# Side-chain replacements in a minibinder against a NUDIX domain protein

The target is a NUDIX domain-containing protein from Bacillaceae, and the binder is an 86-residue minibinder.

Target sequence: MKNPFHHLARAVFINENKILLAQAKGDTNTFLPGGHVEFGESANETLKREIQEEMGIDCAPDHFLGLIEHKWEKKGILHCEINQLFEVKSSELSLDINPPSCEPHLSFFGVV

Starting binder sequence: QNFLEFVLEFYDEDGDPHIVHATLKNGVSLKDQFRIILAALNLSKEDQIKVLEALIEALKDDEDDDDNEEALEALEALLEALKEEQ

Here is the predicted structure of the unmutated complex.
């Protein structure tokens, strides 16, 4: 596919002090937990699947927070993506402590 | 309304152009909206700084300052924190 279009769901675990981010080992880039919406999934289903895969926890997607469209060009290739954003809650998660990672190349942490 | 819209354009550290259209719920504070936008874009720290600087510049161009003071304070605090993390 020459000009990929990405449909993603992103989990916002947030309180007054911190938001939960993901980072690949060795990268400076940070991003929200979540991932690509697969054929046949709702965004909510994507979030429950991805959060279980990434952190091994159950979550409850809650309020729709909005949508971010991001277009950028890199090495002559146009990238376009839509990010559906949901506030997500889990009794298994505290933003005061870094959650465990079930993905060996990812870490998760709260930032101010 | 129920949503606040942002359109943001910037060039990253490699000189590549970015266009961002964000539509976020009004019930979320402006600081949290900025944190969410930065988090969703999968950016390096340098590019996050460029995004914050662009947002600050855009808000300073709107000199009606009763809505912008809190936003500028939040953006400048985020920018300062980002520059000090390393």
């Amino acid at each position: 596919m020459k000009n990929p279009f990405h449909h993603l769901a992103r989990a916002v675990f947030i309180n007054e002090n911190k938001i939960l981010l993901a980072q690949a080992k060795g990268d400076t880039n940070t991003f929200l937990p979540g991932g690509h919406v697969e054929f046949g999934e709702s965004a909510n289903e994507t979030l429950k699947r991805e959060i279980q895969e990434e952190m091994g926890i159950d979550c409850a997607p809650d309020h729709f927070l909005g949508l971010i469209e991001h277009k950028w060009e890199k090495k002559g290739i146009l990238h376009c993506e839509i990010n559906q954003l949901f506030e997500v809650k889990s009794s298994e998660l505290s933003l005061d402590i870094n959650p465990p990672s079930c993905e060996p190349h990812l870490s998760f942490f709260g930032v101010v | 309304q129920n949503f606040l819209e942002f359109v943001l354009e910037f060039y990253d550290e490699d000189g590549d152009p970015h266009i961002v259209h964000a539509t976020l719920k009004n019930g979320v504070s402006l600081k949290d909206q900025f944190r969410i936008i930065l988090a969703a874009l999968n950016l390096s720290k340098e590019d996050q700084i460029k995004v914050l600087e662009a947002l600050i510049e855009a808000l300073k161009d709107d000199e009606d300052d009763d809505d912008n003071e809190e936003a500028l304070e939040a953006l400048e605090a985020l920018l300062e924190a980002l520059k000090e993390e390393q």

The site has two parts. The target's strand from Leu65 to Lys74 pairs with the binder's second strand through backbone hydrogen bonds. Beside it, the binder's first helix lies over target Val12, Ile14, Ile19 and Leu32, and the residues after that helix meet the target loop containing Asn29, Thr30 and Phe31.

All structures and changes in binding described here are computed, not measured. Each mutant is built on and compared with the template, the best design up to that point. Replacements are always in the binder.

Mutant 1. We change arginine 35 to tyrosine and leucine 41 to phenylalanine. Arg35 hydrogen-bonds to the backbone of target Asn17 and Val111 and rests on Lys18 and Ile19; Leu41 touches target His70. Should the binder carry both, its affinity is predicted to fall sharply. Tyr35 trades those hydrogen bonds for one to the backbone of target Val112, and Phe41 reaches target Ile68, while the binder's strand loses some packing. Rigid rings may fit poorly where flexible chains sat, though either could be responsible.

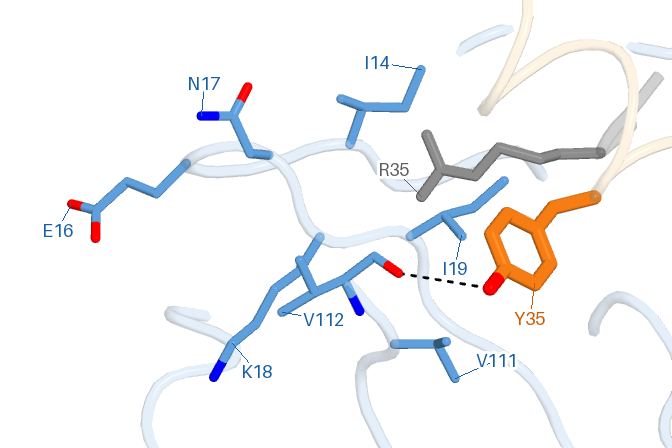
Arginine 35 to tyrosine near target Asn17, Ile19, Val111 and Val112, with the old side chain gray, the new one orange and target residues blue. Only one of the repeated predictions is pictured each time, with dashes for its possible hydrogen bonds; the text goes by what most predictions agree on, which may be fewer bonds.

Mutant 2. The replacements are aspartate 12 to glutamine, aspartate 14 to asparagine, alanine 39 to phenylalanine and leucine 43 to phenylalanine. Asp12 grazes target Lys74 and Asp14 forms a salt bridge with it; Ala39 and Leu43 make backbone bonds to target Leu32 and Thr30. The prediction flags affinity as down. Phe39 reaches target Ile19, Leu21 and Val111, and Phe43 reaches His70, but the salt bridges to Lys74 disappear, as does the backbone bond to Glu73. Lost charge or added bulk could each be the cause.

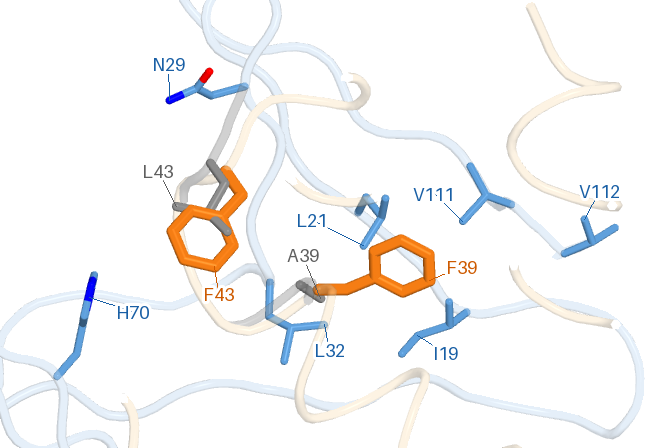
Alanine 39 and leucine 43 to phenylalanine, with target Ile19, Leu21, Leu32 and His70.

Mutant 3. Here we change aspartate 12 to tyrosine, at the fringe of target Lys74, and leucine 78 to methionine, which starts with no steady target contact. Modelled association is strongly disfavored relative to the template. Neither new side chain holds the target, and binder Asp14 and Asp16 lose their salt bridges to Lys74. The effect seems indirect, perhaps through the shape or charge of the binder's hairpin.

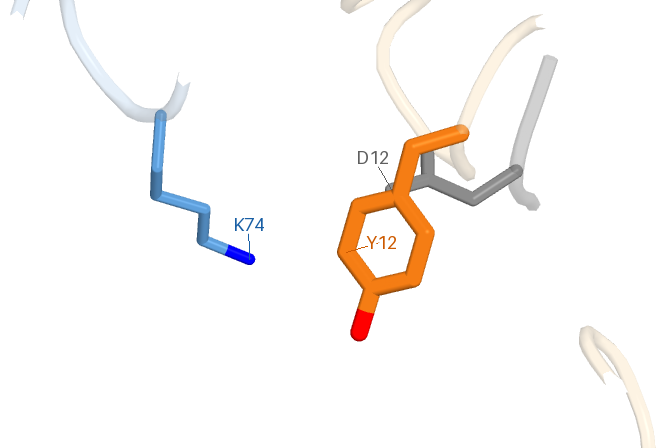
Aspartate 12 to tyrosine, with target Lys74.

Mutant 4. This mutant takes proline 17 to tyrosine, alanine 40 to aspartate, serine 44 to alanine and leucine 78 to tyrosine. Pro17 pairs with target Glu73, Ala40 lightly brushes Ile68 and Asn83, Ser44 bonds through its backbone to Asn29, and Leu78 is free of the target. If you make these replacements, predicted binding stays about where it was. Asp40 forms a salt bridge with target Arg10 and Tyr78 touches Val112, while binder Asp14 loses its bridge to Lys74. Gains and losses may cancel.

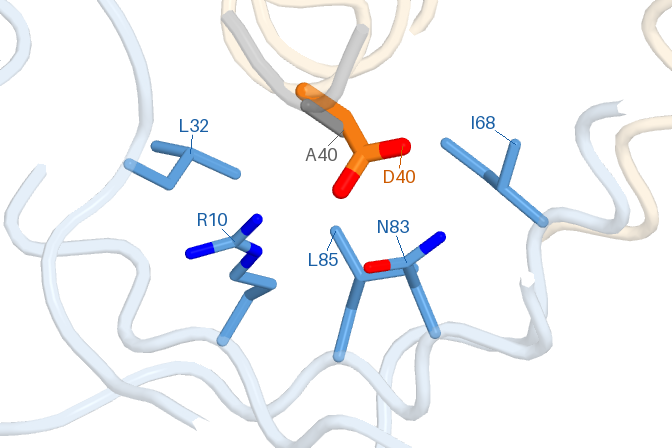
Alanine 40 to aspartate, with target Arg10, Ile68 and Asn83.

Mutant 5. We change valine 20 to isoleucine, alanine 22 to tyrosine, alanine 40 to leucine and glutamine 48 to arginine. Val20 touches target His70, Ala22 and more faintly Ala40 touch Ile68, and Gln48 hydrogen-bonds to Thr30. The computed call is much worse. The larger residues find no new partners, and binder contacts with target Glu69, Lys74 and Ile19 loosen. Tyr22 and Leu40 both press on target Ile68, so crowding is plausible.

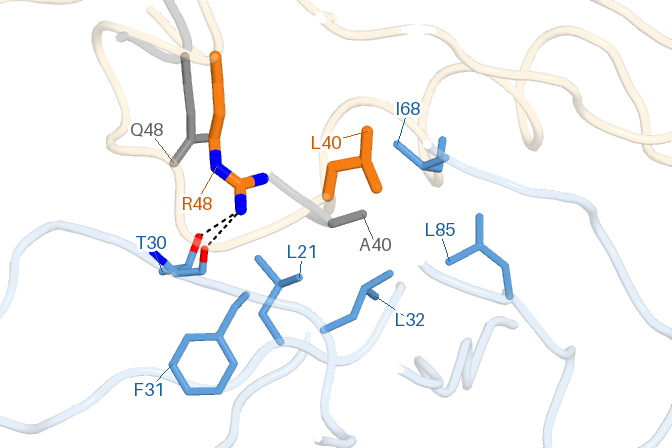
Alanine 40 to leucine and glutamine 48 to arginine, with target Thr30, Leu32 and Ile68.

Mutant 6. Next come aspartate 32 to glutamine and leucine 41 to phenylalanine, positions that lie against target Ile14 and His70 respectively. In their presence, modelled binding appears diminished. Gln32 keeps Ile14 and Phe41 adds Ile68, but binder Ala39 loses its backbone bond to target Leu32. The ring may displace the helix. It also features in mutant 1, which raises suspicion without isolating it.

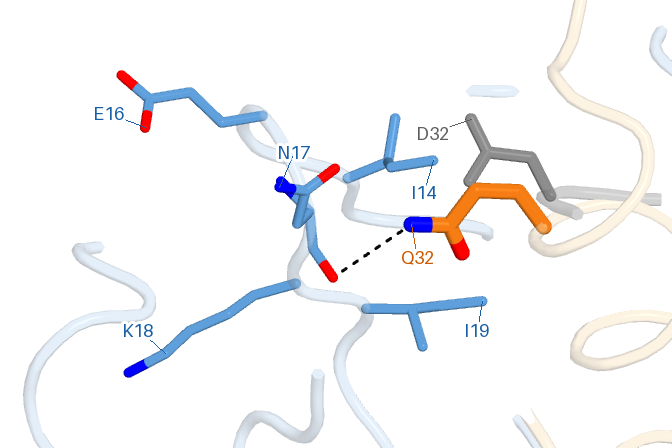
Aspartate 32 to glutamine, with target Ile14, Lys18 and Ile19.

Mutant 7. The replacements are histidine 18 to serine and arginine 35 to glycine. His18 hydrogen-bonds to target His70 and lies on Trp72, while Arg35 bonds to the backbone of target Asn17 and Val111. With this pair, affinity is expected to drop steeply. Ser18 hardly reaches the target and Gly35 has no steady contact. Removing side chains that supply both packing and hydrogen bonds probably weakens both parts of the interface.

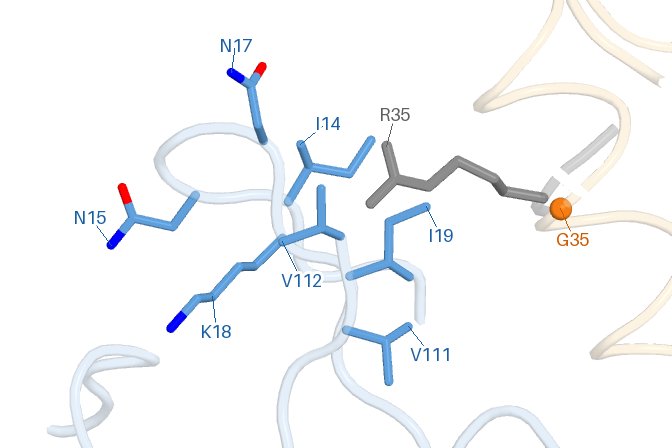
Arginine 35 to glycine, with target Asn17, Lys18, Ile19 and Val111.

Mutant 8. We change histidine 18 to tryptophan, threonine 23 to phenylalanine, aspartate 32 to valine and leucine 41 to threonine. The originals meet target His70 and Trp72, the Leu67 backbone, Ile14, and His70, respectively. The model marks affinity as lower. Trp18 still bonds to His70 but leaves Trp72, Phe23 adds nothing, Val32 only skims Ile14, and Thr41 stays on His70. The lost packing may matter, but blame cannot be assigned to one replacement.

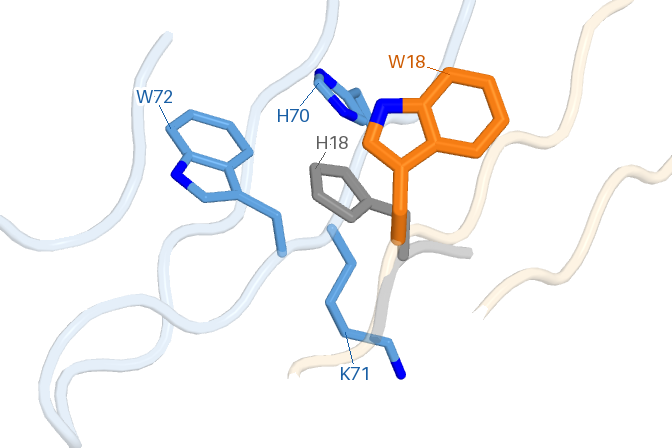
Histidine 18 to tryptophan, with target His70, Lys71 and Trp72.

Mutant 9. Now we change asparagine 42 to aspartate and serine 44 to proline. Both hydrogen-bond to target Asn29, and Asn42 also rests on Phe31. Predicted association is on par with the template. Asp42, nearly the same shape as asparagine, preserves its contacts. Pro44 has no backbone NH to donate and leans on Asn29 instead, and binder Leu43 loses its bond to target Thr30. Proline's stiffening of the loop may offset those losses.

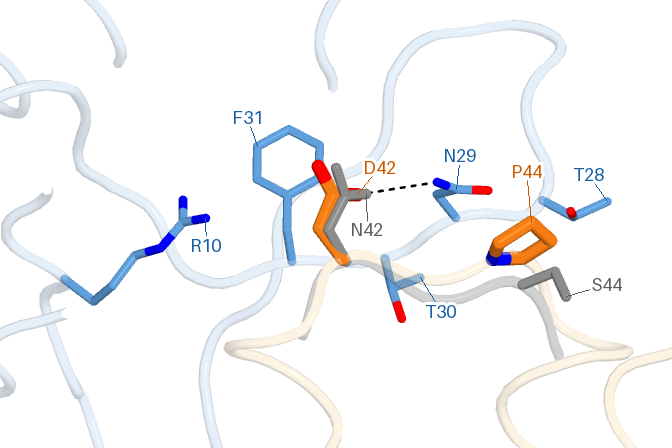
Asparagine 42 to aspartate and serine 44 to proline, with target Asn29, Thr30 and Phe31.

Mutant 10. This mutant takes aspartate 12 to tryptophan, near target Lys74, and asparagine 42 to leucine, at target Asn29 and Phe31. Make these replacements and computed binding goes down a long way. Trp12 has no steady partner. Leu42 keeps the backbone bond and Phe31 packing but cannot hydrogen-bond through its side chain, and binder Ala39 loses its bond to target Leu32. The loop may need a polar residue, although position 12 also carries an aromatic ring in mutant 3.

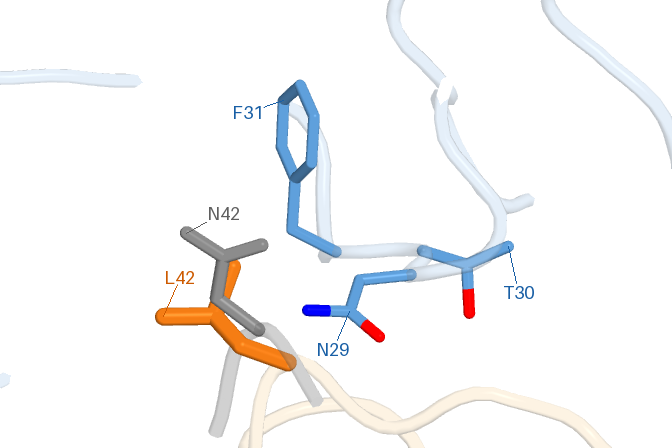
Asparagine 42 to leucine, with target Asn29, Thr30 and Phe31.

Mutant 11. The sole replacement is glutamine 48 to proline, in the binder's second helix, where Gln48 hydrogen-bonds to target Thr30. The predicted verdict is worse. Pro48 makes no steady contact, and the backbone bond from binder Leu43 to Thr30 goes too. Proline probably costs both the polar contact and some helical regularity.

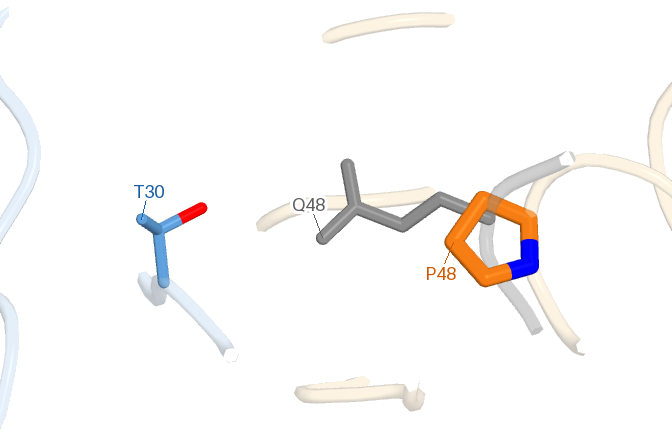
Glutamine 48 to proline, with target Thr30.

Mutant 12. We change leucine 24 to valine and leucine 41 to glutamate; the leucines lie against target Gly66 and His70. With both present, binding looks weaker in the model. Each new residue makes only glancing contact, and binder Ala39 loses its bond to target Leu32. Valine is probably too short, and glutamate too polar beside target Ile68, though their effects are not separated.

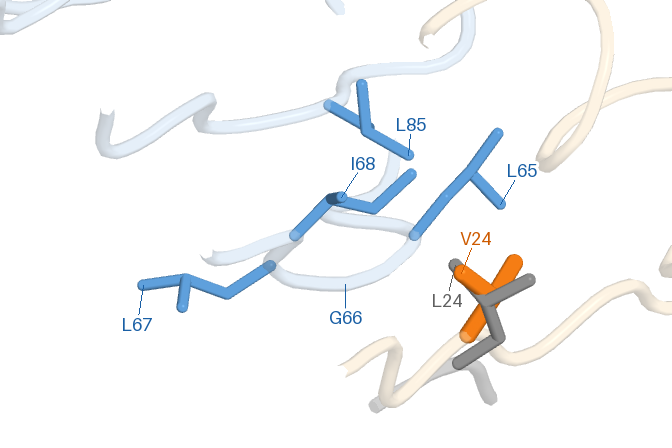
Leucine 24 to valine, with target Leu65, Gly66 and Ile68.

Mutant 13. Here the only replacement is alanine 39 to glycine. Ala39 packs against target Leu32 and bonds to its backbone. Should the binder carry glycine, its affinity is predicted to rise. The backbone bond survives, binder Ala40 gains one to target Arg10, and binder Arg35 and Ile36 reach target Val112 and Leu85. Losing the methyl group likely lets the helix settle closer, consistent with the decline in mutant 2, which has phenylalanine here. This becomes the template.

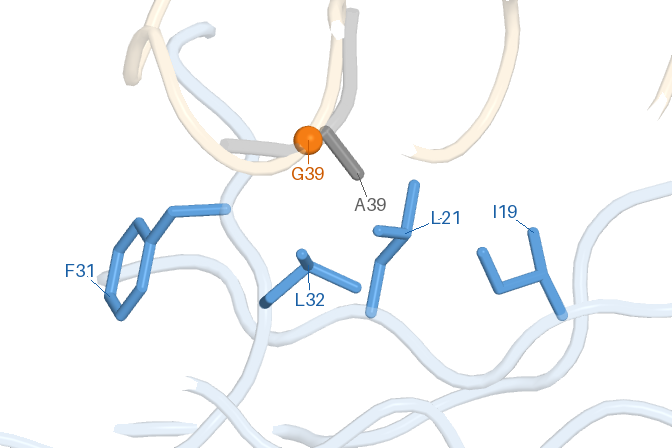
Alanine 39 to glycine, with target Ile19, Leu21, Phe31 and Leu32.

Mutant 14. We change isoleucine 19 to threonine, histidine 21 to asparagine, asparagine 42 to aspartate and serine 44 to proline. The first two pair with target Lys71 and Glu69, and the others bond through their backbones to Asn29. The prediction flags affinity as up. Strand pairing holds, Asp42 adds a side-chain bond to Asn29, Pro44 rests on Asn29, and the helix packs more against target Ile19. Since the loop pair is neutral in mutant 9, the gain may come from the strand replacements or depend on Gly39. All four enter the template.

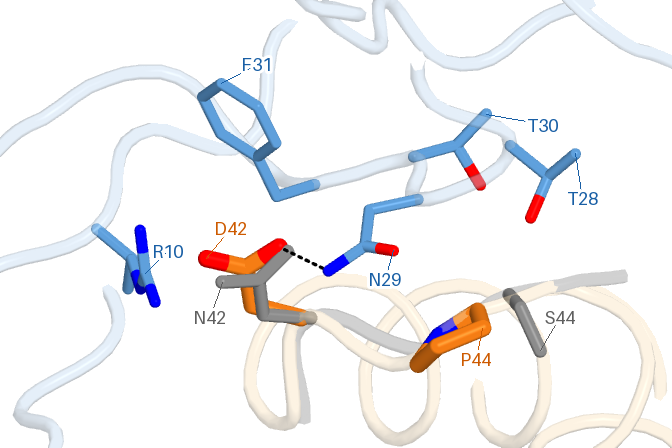
Asparagine 42 to aspartate and serine 44 to proline, with target Arg10, Asn29 and Phe31.

Mutant 15. The replacements are histidine 18 to tyrosine, lysine 25 to arginine, alanine 40 to glycine and aspartate 42 to asparagine. His18 meets target His70 and Trp72, Lys25 pairs with Leu65, Ala40 bonds to Arg10 and packs on Ile68 and Asn83, and Asp42 holds Asn29. Computed association is heavily disfavored against the template. The other new residues keep their predecessors' contacts, but Gly40 scarcely touches the target. It is the likeliest culprit, since it removes packing and, next to Gly39, may loosen the helix.

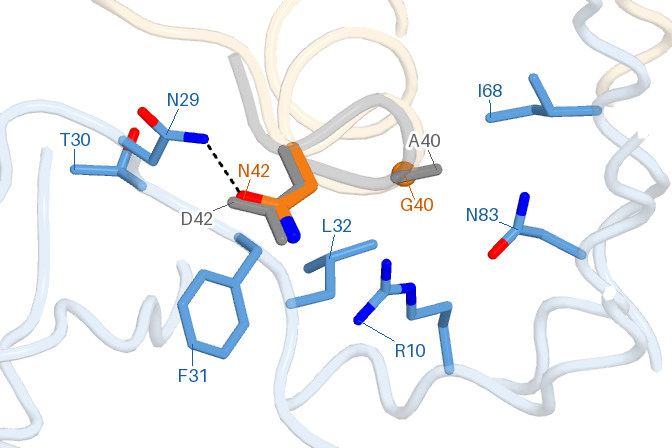
Alanine 40 to glycine and aspartate 42 to asparagine, with target Arg10, Asn29, Ile68 and Asn83.

Mutant 16. We change aspartate 32 to methionine and alanine 81 to aspartate. Asp32 lies on target Ile14 and Ile19, while Ala81 has no steady target contact. If you make both, predicted binding goes up. Met32 spreads over target Lys18, Ile19 and Val112, and Asp81 stays clear of the target. A long nonpolar chain probably suits this patch better than a carboxylate, polar glutamine or short valine, though Asp81 could help indirectly. Both join the template.

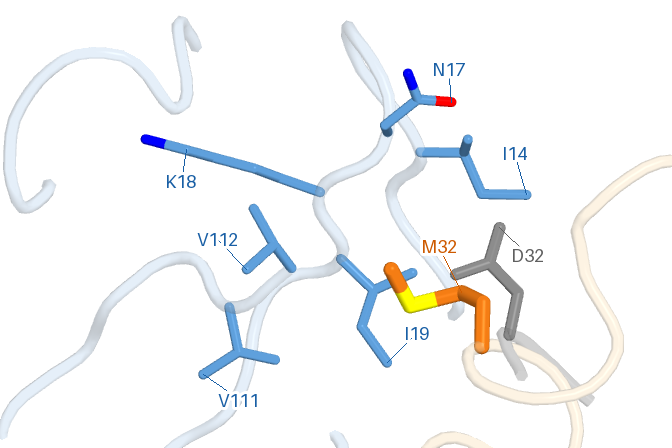
Aspartate 32 to methionine, with target Ile14, Lys18, Ile19 and Val112.

Mutant 17. This mutant takes valine 28 to phenylalanine and leucine 43 to glutamate. Val28 rests on target Ile14, and Leu43 just brushes the Asn29 loop and His70. The computed call is no real difference. Phe28 adds target Leu65 and Glu43 packs against His70, while binder Met32 shifts from target Val112 toward Ile14. The extra contacts bring no evident gain, and the template stays.

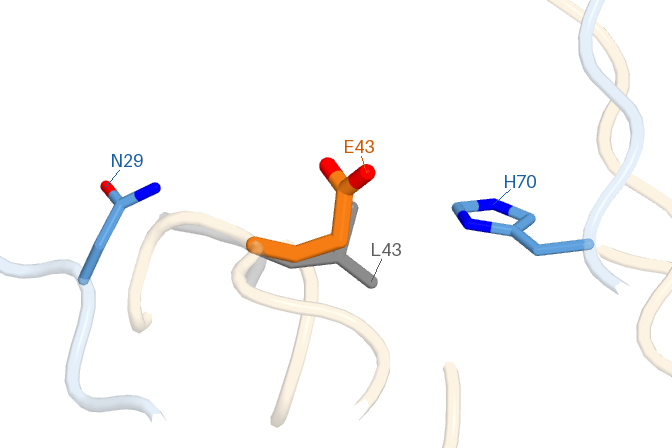
Leucine 43 to glutamate, with target Asn29 and His70.

The best design overall is mutant 16, which carries Thr19, Asn21, Met32, Gly39, Asp42, Pro44 and Asp81. Its modelled interface is confident, and it is predicted to bind far better than the starting design.

Final binder sequence: QNFLEFVLEFYDEDGDPHTVNATLKNGVSLKMQFRIILGALDLPKEDQIKVLEALIEALKDDEDDDDNEEALEALEALLEDLKEEQ

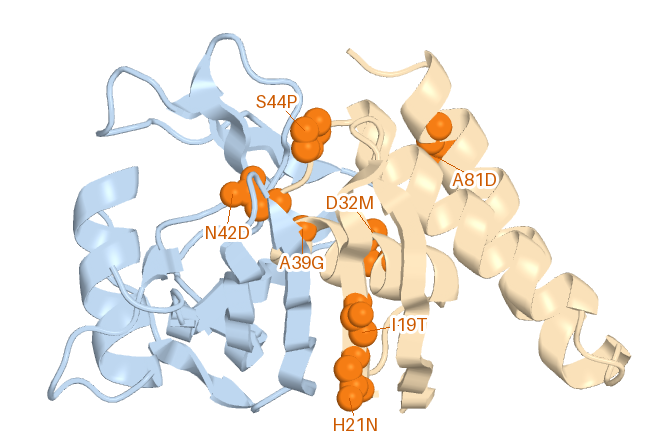
The final complex, with the target pale blue, the binder pale orange and side chains that differ from the start as orange spheres.

The predictions favor a binder whose residues 17 to 25 pair backbone to backbone with the target's strand from Leu65 to Glu73, with histidine at 18 for target His70 and Trp72 and leucine at 24. On the helix, they favor methionine at 32 and isoleucine at 36 over the nonpolar patch around target Ile19, and arginine at 35 for packing and bonding near target Val111 and Val112. They favor a close approach, with glycine at 39 against target Leu32, followed by alanine at 40 and leucine at 41. The target's Asn29 and Thr30 are best met by polar side chains, such as aspartate at 42 and glutamine at 48.

The predictions disfavor proline at 48. Less certainly, because these replacements come in groups, they disfavor aromatic rings at 12, 35, 39 and 41, glycine at 35 or 40, leucine at 42, and added nonpolar bulk against target Ile68.